The target is a nucleotidyltransferase from Verrucomicrobiaceae, or possibly one domain of it: MSKRELVALNRMAILALAARHGLEEVRLFGSAARGDEHEASDVDLFVKRKPGSDPWLLYDFGDAVKALLGCPVDVIPDAPLLRPTLRDDILKEAVPV

The starting binder was a nanobody (VHH): QVQLVESGGGVVQTGDSLMLSCTVSGHTSKADIYGWFRQTPRKQREFVAAIIGLDDSTIYGNSVKGRFTVSRDNAKNMVYLRMNSLKPEDTAVYFCAVMPAFFSDVEDESDYKYWGQGTQVTVSS

Modelled complex:
């Protein structure tokens, strides 16, 4: 099963976890989104924080998705220090969860 | 949970170099922001340097700019502070700390939740 298929099968659970952790606009990017991942590859998620939410919940969200999917997960925030060129590169390949 | 452990402190002479290490364990993101702070007994913690995991860009406090270099090795989960041209006023306990990249003020110690216990650096005249 591809990582993209694994994320799609768990879409509702991932989105519920995101909402619980004050996150929104969850996107899959990186090798899993392109379909060129290796078995050891991370699932890379790009997320936005809901205004007023606790920024530290990002770590708990990452741990919860890792436990849900049974594979490494890296959560990249859409945040003020993210350079526009890097943000554009992520969004170019990103797909909505 | 995230844990940080500093090492590499010690007693050195004015003009010496020293490298501090911060071992990071627990769940973190490749995008995390790592800061180095220092404190003497009678002063607030002073910002020293930060590295931004999103692009490895670095920020330095004015008193250390040009003398100190922050770097990291993501494969080893290590953050480093190389300190050159040390002065007696660099004597302090040095702490590493981490925060998620949702924060933007890398110099604000109140935004860092996870801290190491610190390592002492003493620079003799």
């Amino acid at each position: 099963m591809s990582k993209r298929e694994l994320v799609a099968l768990n879409r509702m659970a991932i989105l519920a976890l995101a909402a619980r952790h004050g996150l929104e606009e969850v996107r899959l990017f990186g090798s899993a989104a392109r379909g060129d991942e290796h078995e050891a590859s991370d699932v890379d998620l790009f997320v936005k924080r809901k205004p007023g939410s606790d920024p530290w919940l990002l770590y708990d969200f990452g741990d919860a998705v890792k436990a849900l999917l049974g594979c490494p997960v890296d959560v990249i925030p859409d945040a003020p220090l993210l350079r526009p060129t890097l943000r554009d590169d992520i969004l170019k390949e990103a797909v909505p969860v | 949970q995230v844990q940080l452990v500093e090492s590499g402190g010690g007693v050195v002479q004015t003009g010496d170099s020293l490298m501090l290490s911060c071992t990071v364990s627990g769940h973190t993101s490749k995008a995390d922001i790592y800061g180095w702070f220092r404190q003497t007994p009678r002063k607030q913690r002073e910002f020293v340097a930060a590295i931004i995991g999103l692009d490895d860009s670095t920020i330095y406090g004015n008193s250390v700019k040009g003398r100190f270099t922050v770097s990291r090795d993501n494969a080893k989960n290590m953050v480093y502070l190389r300190m050159n041209s040390l002065k007696p006023e660099d004597t302090a306990v040095y702490f590493c700390a981490v925060m998620p990249a949702f924060f933007s003020d890398v110099e604000d110690e109140s935004d860092y939740k996870y801290w190491g216990q610190g390592t002492q650096v003493t620079v003799s005249s």

Residues are numbered sequentially along each chain, without an antibody scheme. All structures and effects on binding are a prediction model's presumably reasonable guesses, and none was measured.

The binder's CDR3 loop covered a hydrophobic patch around target Pro55, Trp56, Tyr59 and Pro77. CDR1 met acidic target residues, including Asp63 and Asp74, while CDR2 lay against the target loop from Leu81 to Arg83. Each change was made to the reference, the best design so far, and judged against it.

## Design 1: M99D

Binder Met99, in CDR3, rested against target Trp56. Predicted affinity following M99D turned out far lower. Aspartate lost Trp56 and only grazed target Tyr59, suggesting that a short, charged side chain could not replace methionine against an aromatic ring.

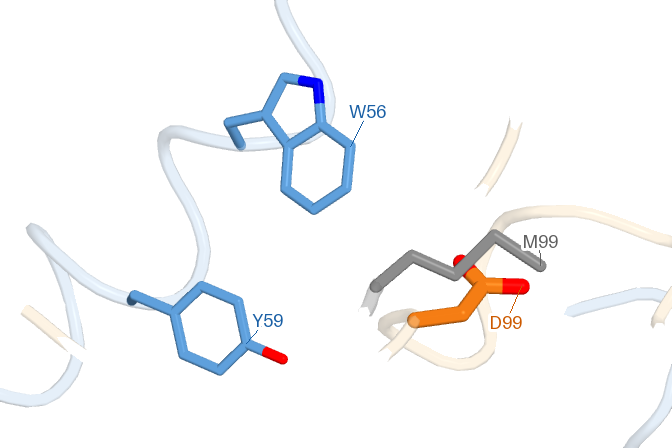
M99D, with the old side chain gray, the new one orange, and target Trp56 and Tyr59 blue. Each close-up shows one of several predicted models, with close polar atoms joined by dashes; the text goes by what most predictions agree on, which may be fewer bonds.

## Design 2: M99R

Arginine replaced the same methionine beside target Trp56. The M99R variant showed much poorer modelled binding. Despite its length, arginine also missed Trp56, merely brushing target Tyr59 and Leu81. Neither charge seemed to suit these hydrophobic surroundings.

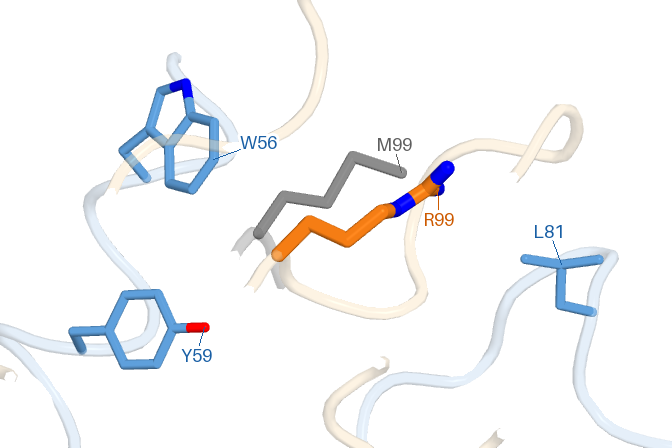
M99R with target Trp56, Tyr59 and Leu81.

## Design 3: K113R

Binder Lys113, in CDR3, also leaned on target Trp56. With K113R, recognition of the target was predicted to improve, and this design became the reference. Arginine kept the same contact. Its flat guanidinium group may suit an aromatic neighbour, though the contacts alone did not explain the gain.

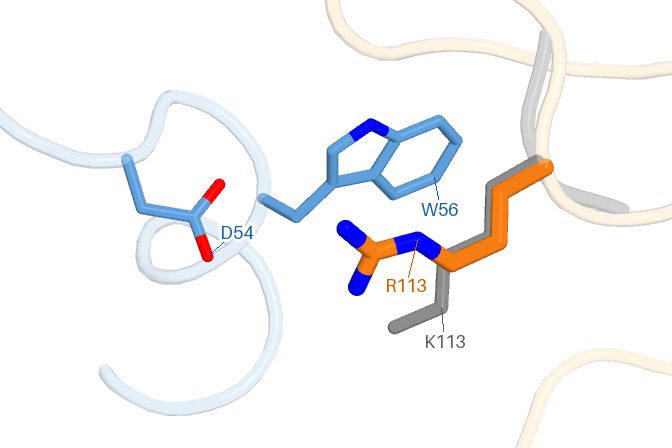
K113R with target Asp54 and Trp56.

## Design 4: S57R

Binder Ser57, in CDR2, scarcely reached target Arg83. Introduced into the binder, S57R gave improved predicted affinity and was carried forward with K113R. Arginine hydrogen-bonded to the backbone of target Leu81 and lay against Arg83. The added contact apparently outweighed having like charges close together.

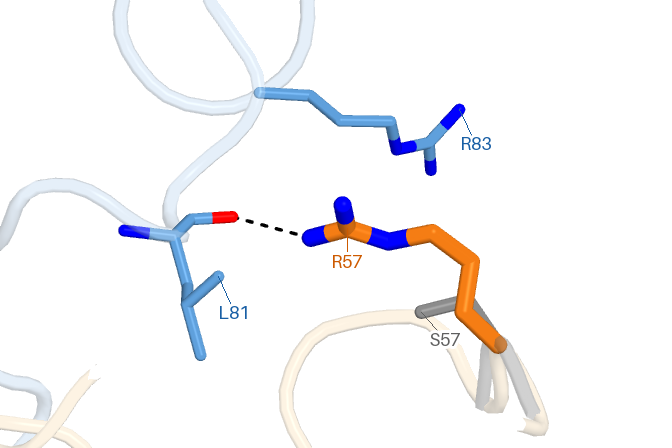
S57R with target Leu81 and Arg83.

## Design 5: M99R

The change at binder Met99, a partner of target Trp56, was repeated on the updated reference. Computed affinity following M99R again came out far lower. Arginine did reach Trp56 this time, but binder Ala101 lost target Pro77 and binder Leu54 lost target Leu81, suggesting a disturbed fit around it.

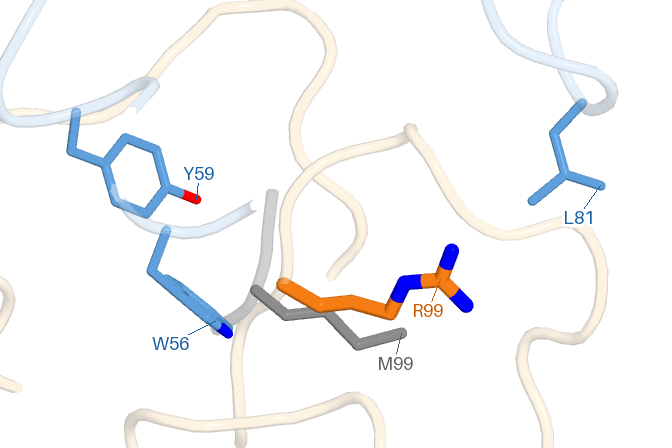
M99R with target Trp56, Tyr59 and Leu81.

## Design 6: F103D

Binder Phe103, in CDR3, covered target Pro55 and Trp56. The F103D variant showed far poorer predicted binding. Aspartate instead formed a salt bridge with target Arg49 and touched target Pro80. An ion pair, which competes with water, probably could not repay the lost aromatic packing.

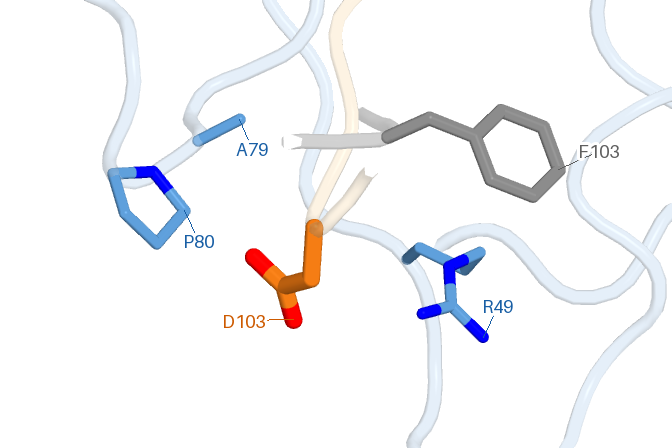
F103D with target Arg49, Ala79 and Pro80, the old binder overlaid on the new pose.

## Design 7: I52W

Binder Ile52, in CDR2, sat against target Leu81. With I52W, recognition was expected to deteriorate sharply. Tryptophan contacted target Leu81 and Leu82, but binder Leu54 lost both. The large ring seemed to gain its contacts by displacing a neighbour.

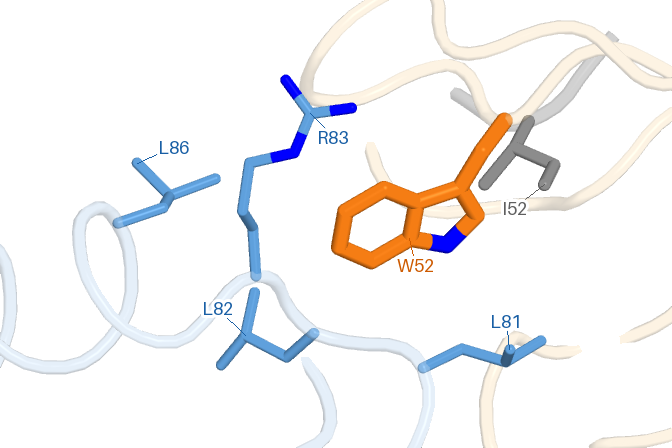
I52W with target Leu81, Leu82, Arg83 and Leu86.

## Design 8: R113L

In the current reference, binder Arg113 touched target Trp56 and also formed a salt bridge with target Asp54. Introducing R113L severely compromised predicted affinity. Leucine met target Trp56 and Tyr59, but the bridge vanished and binder Met99 lost Trp56. This position appeared to need a long, positive side chain.

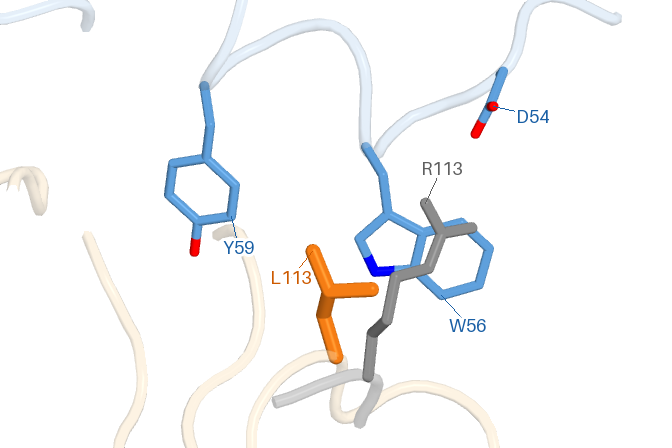
R113L with target Asp54, Trp56 and Tyr59.

## Design 9: F102Y

Binder Phe102, in CDR3, nestled among target Leu23, Lys48, Arg49, Pro55, Leu58 and Pro77. Modelled affinity following F102Y turned out lower. Tyrosine lost Leu23 and Lys48, perhaps because its hydroxyl added bulk where space was already tight.

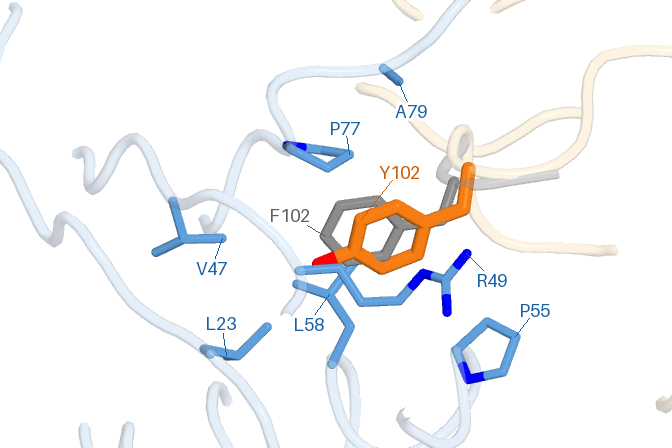
F102Y with target Leu23, Arg49, Pro55, Leu58 and Pro77.

## Design 10: I33Y

Binder Ile33, in CDR1, only grazed target Leu81. The I33Y variant showed poorer computed binding. Tyrosine settled against Leu81, while binder Leu54 traded target Leu81 and Leu82 for Ile76 and Leu86. As with I52W, extra bulk may have unsettled the existing packing.

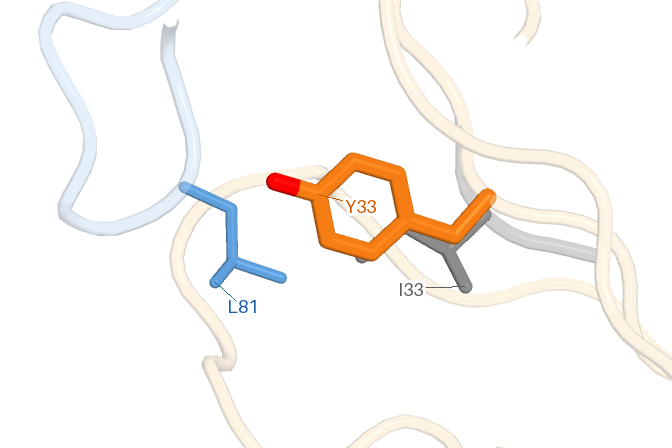
I33Y with target Leu81.

## Design 11: S29V

Binder Ser29, in CDR1, hydrogen-bonded to target Asp74 and the backbone of Val75. With S29V, recognition was predicted to deteriorate greatly. Valine touched target Leu58, Tyr59 and Val75 but lacked the hydroxyl for those bonds, which probably mattered more along this target strand.

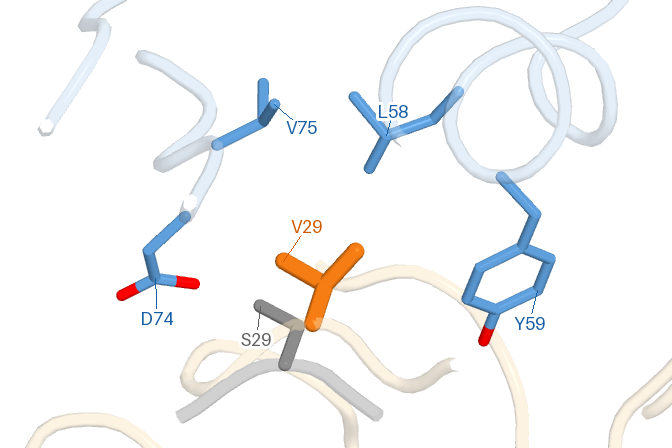
S29V with target Leu58, Tyr59, Asp74 and Val75.

## Design 12: M99Y

An aromatic ring replaced binder Met99 against target Trp56. Introduced into the reference, M99Y gave much weaker predicted affinity. Tyrosine kept Trp56, but binder Ile52 and Leu54 lost target Leu81, and binder Ala101 lost target Pro77. Methionine's slim, flexible shape seemed to matter alongside its neutrality.

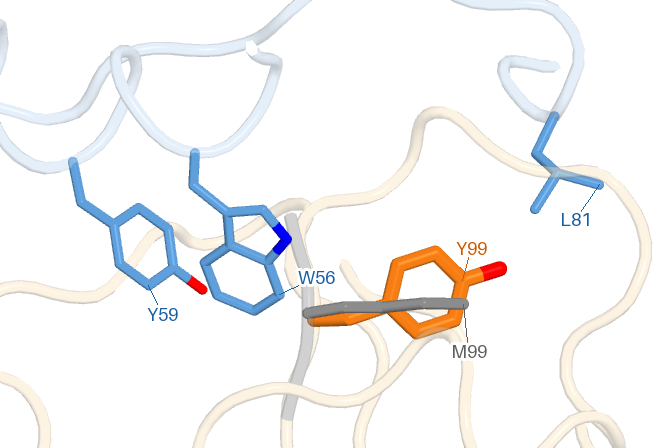
M99Y with target Trp56, Tyr59 and Leu81.

## Design 13: I33L

Binder Ile33, at the fringe of target Leu81, was exchanged for its isomer. Predicted affinity following I33L turned out far lower. Leucine still hardly reached Leu81, while binder Leu54 and Ser104 both lost it. Isoleucine's branching may support the neighbouring loops, though the size of the drop was hard to explain.

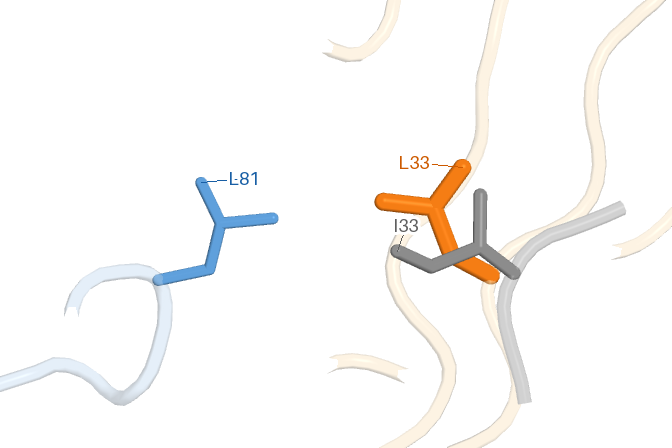
I33L with target Leu81.

## Design 14: F102G

This change removed the side chain of binder Phe102 from among target Arg49, Pro55, Leu58 and their neighbours. The F102G variant showed better predicted binding and became the reference.

Glycine only skimmed that surface, but binder Pro100 gained target Pro55, and binder Ser104 moved from target Leu81 to Pro80. Binder Lys30 switched its salt bridge from target Asp42 to Asp44, and binder Ser29 lost its bond to target Val75. Glycine's small size and backbone freedom may have let CDR3 settle better, so a residue rich in contacts need not be the best choice.

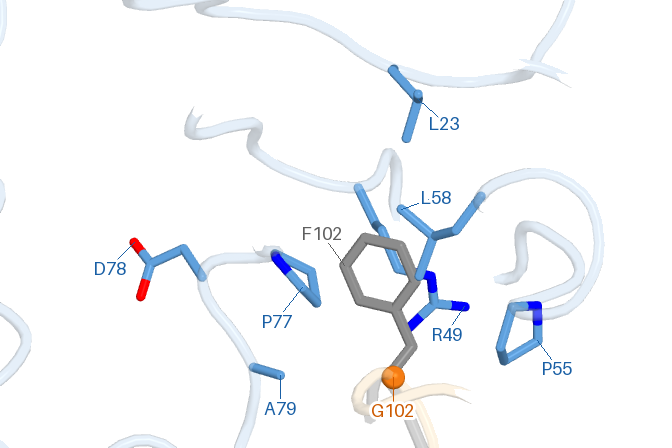
F102G with target Leu23, Arg49, Pro55, Leu58 and Pro77.

## Design 15: P100K

Binder Pro100, in CDR3, now lay against target Pro55, Trp56 and Tyr59. With P100K, recognition was expected to worsen markedly. Lysine kept these partners and added target Leu58, but binder Met99 lost Trp56 and binder Asp32 lost its packing against Tyr59. Proline's rigid ring probably helped organize this region.

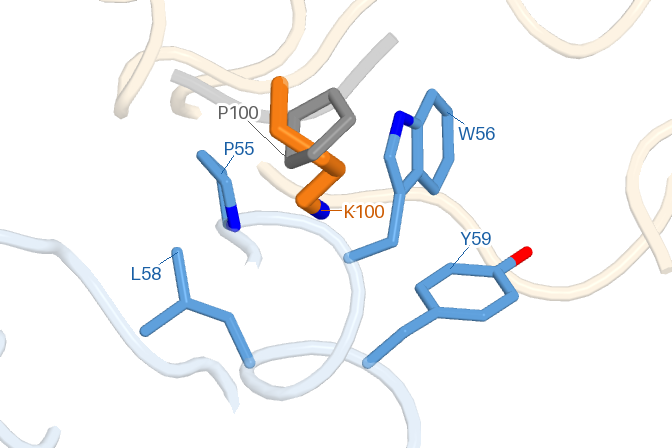
P100K with target Pro55, Trp56, Leu58 and Tyr59.

## Design 16: F103V

Binder Phe103 still covered target Pro55 and Trp56. Introducing F103V greatly reduced computed affinity. Valine retained only Pro55, suggesting that a hydrophobic side chain here also had to be large enough to reach the tryptophan.

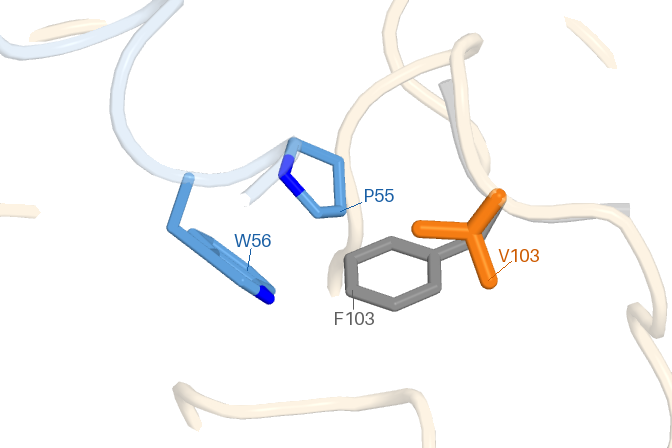
F103V with target Pro55 and Trp56.

## Design 17: R57I

Binder Arg57 bonded to the backbone of target Leu81 and rested on target Arg83. Predicted affinity following R57I was essentially unchanged, and the reference kept arginine. Isoleucine shed both the hydrogen bond and the like-charge pairing but still pressed against Arg83. That packing may be what serine had lacked.

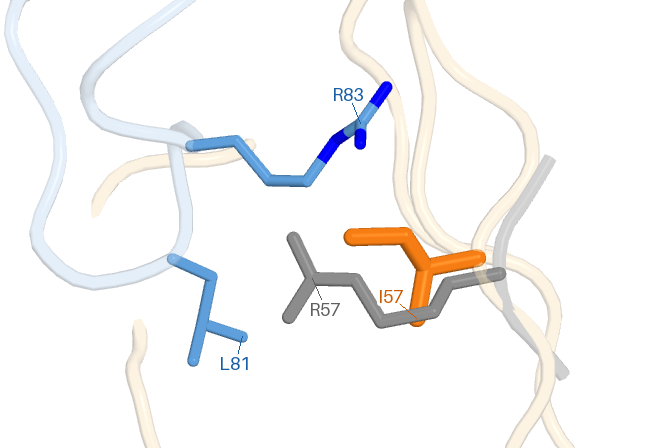
R57I with target Leu81 and Arg83.

## Design 18: F103G

This change removed the ring of binder Phe103 from target Pro55 and Trp56. The F103G variant showed far poorer modelled binding. Glycine lost Trp56 and only brushed target Pro55 and Leu81. Unlike the ring at binder position 102, this one appeared necessary.

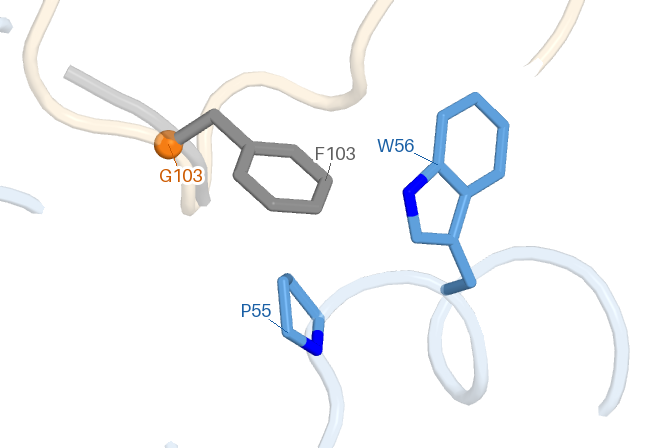
F103G with target Pro55 and Trp56.

## The resulting binder

The best design combined S57R/F102G/K113R and was predicted to bind far better than the start, with a confidently modelled interface: QVQLVESGGGVVQTGDSLMLSCTVSGHTSKADIYGWFRQTPRKQREFVAAIIGLDDRTIYGNSVKGRFTVSRDNAKNMVYLRMNSLKPEDTAVYFCAVMPAGFSDVEDESDYRYWGQGTQVTVSS

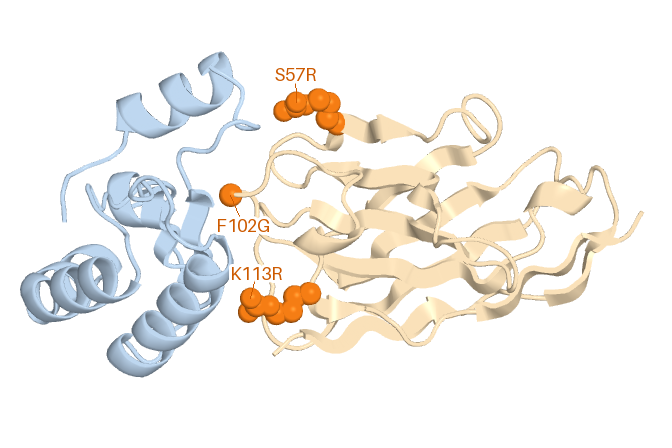
The whole complex, with the target pale blue, the binder pale orange and the changed side chains as orange spheres.

## What this target wants

The predictions favored close CDR3 packing around target Pro55, Trp56 and Tyr59. On the binder, this meant flexible, nonpolar Met99, rigid Pro100 and aromatic Phe103, with glycine at 102. Arginine was preferred at 113, where it could meet both target Trp56 and Asp54.

In CDR1, they favored the hydroxyl of Ser29 facing target Asp74, and isoleucine at 33. In CDR2, aliphatic Ile52 and Leu54 covered target Leu81, while either arginine or isoleucine at 57 supplied packing against target Arg83. Binder Lys30 and Asp55 made salt bridges but were never varied.

The predictions argued against charge or a ring at binder position 99, smaller residues at 103, bulky aromatics at 33 or 52, and hydrophobic replacements at 29 or 113. Even leucine at 33 fared badly, and new contacts often failed to compensate for those their neighbours lost.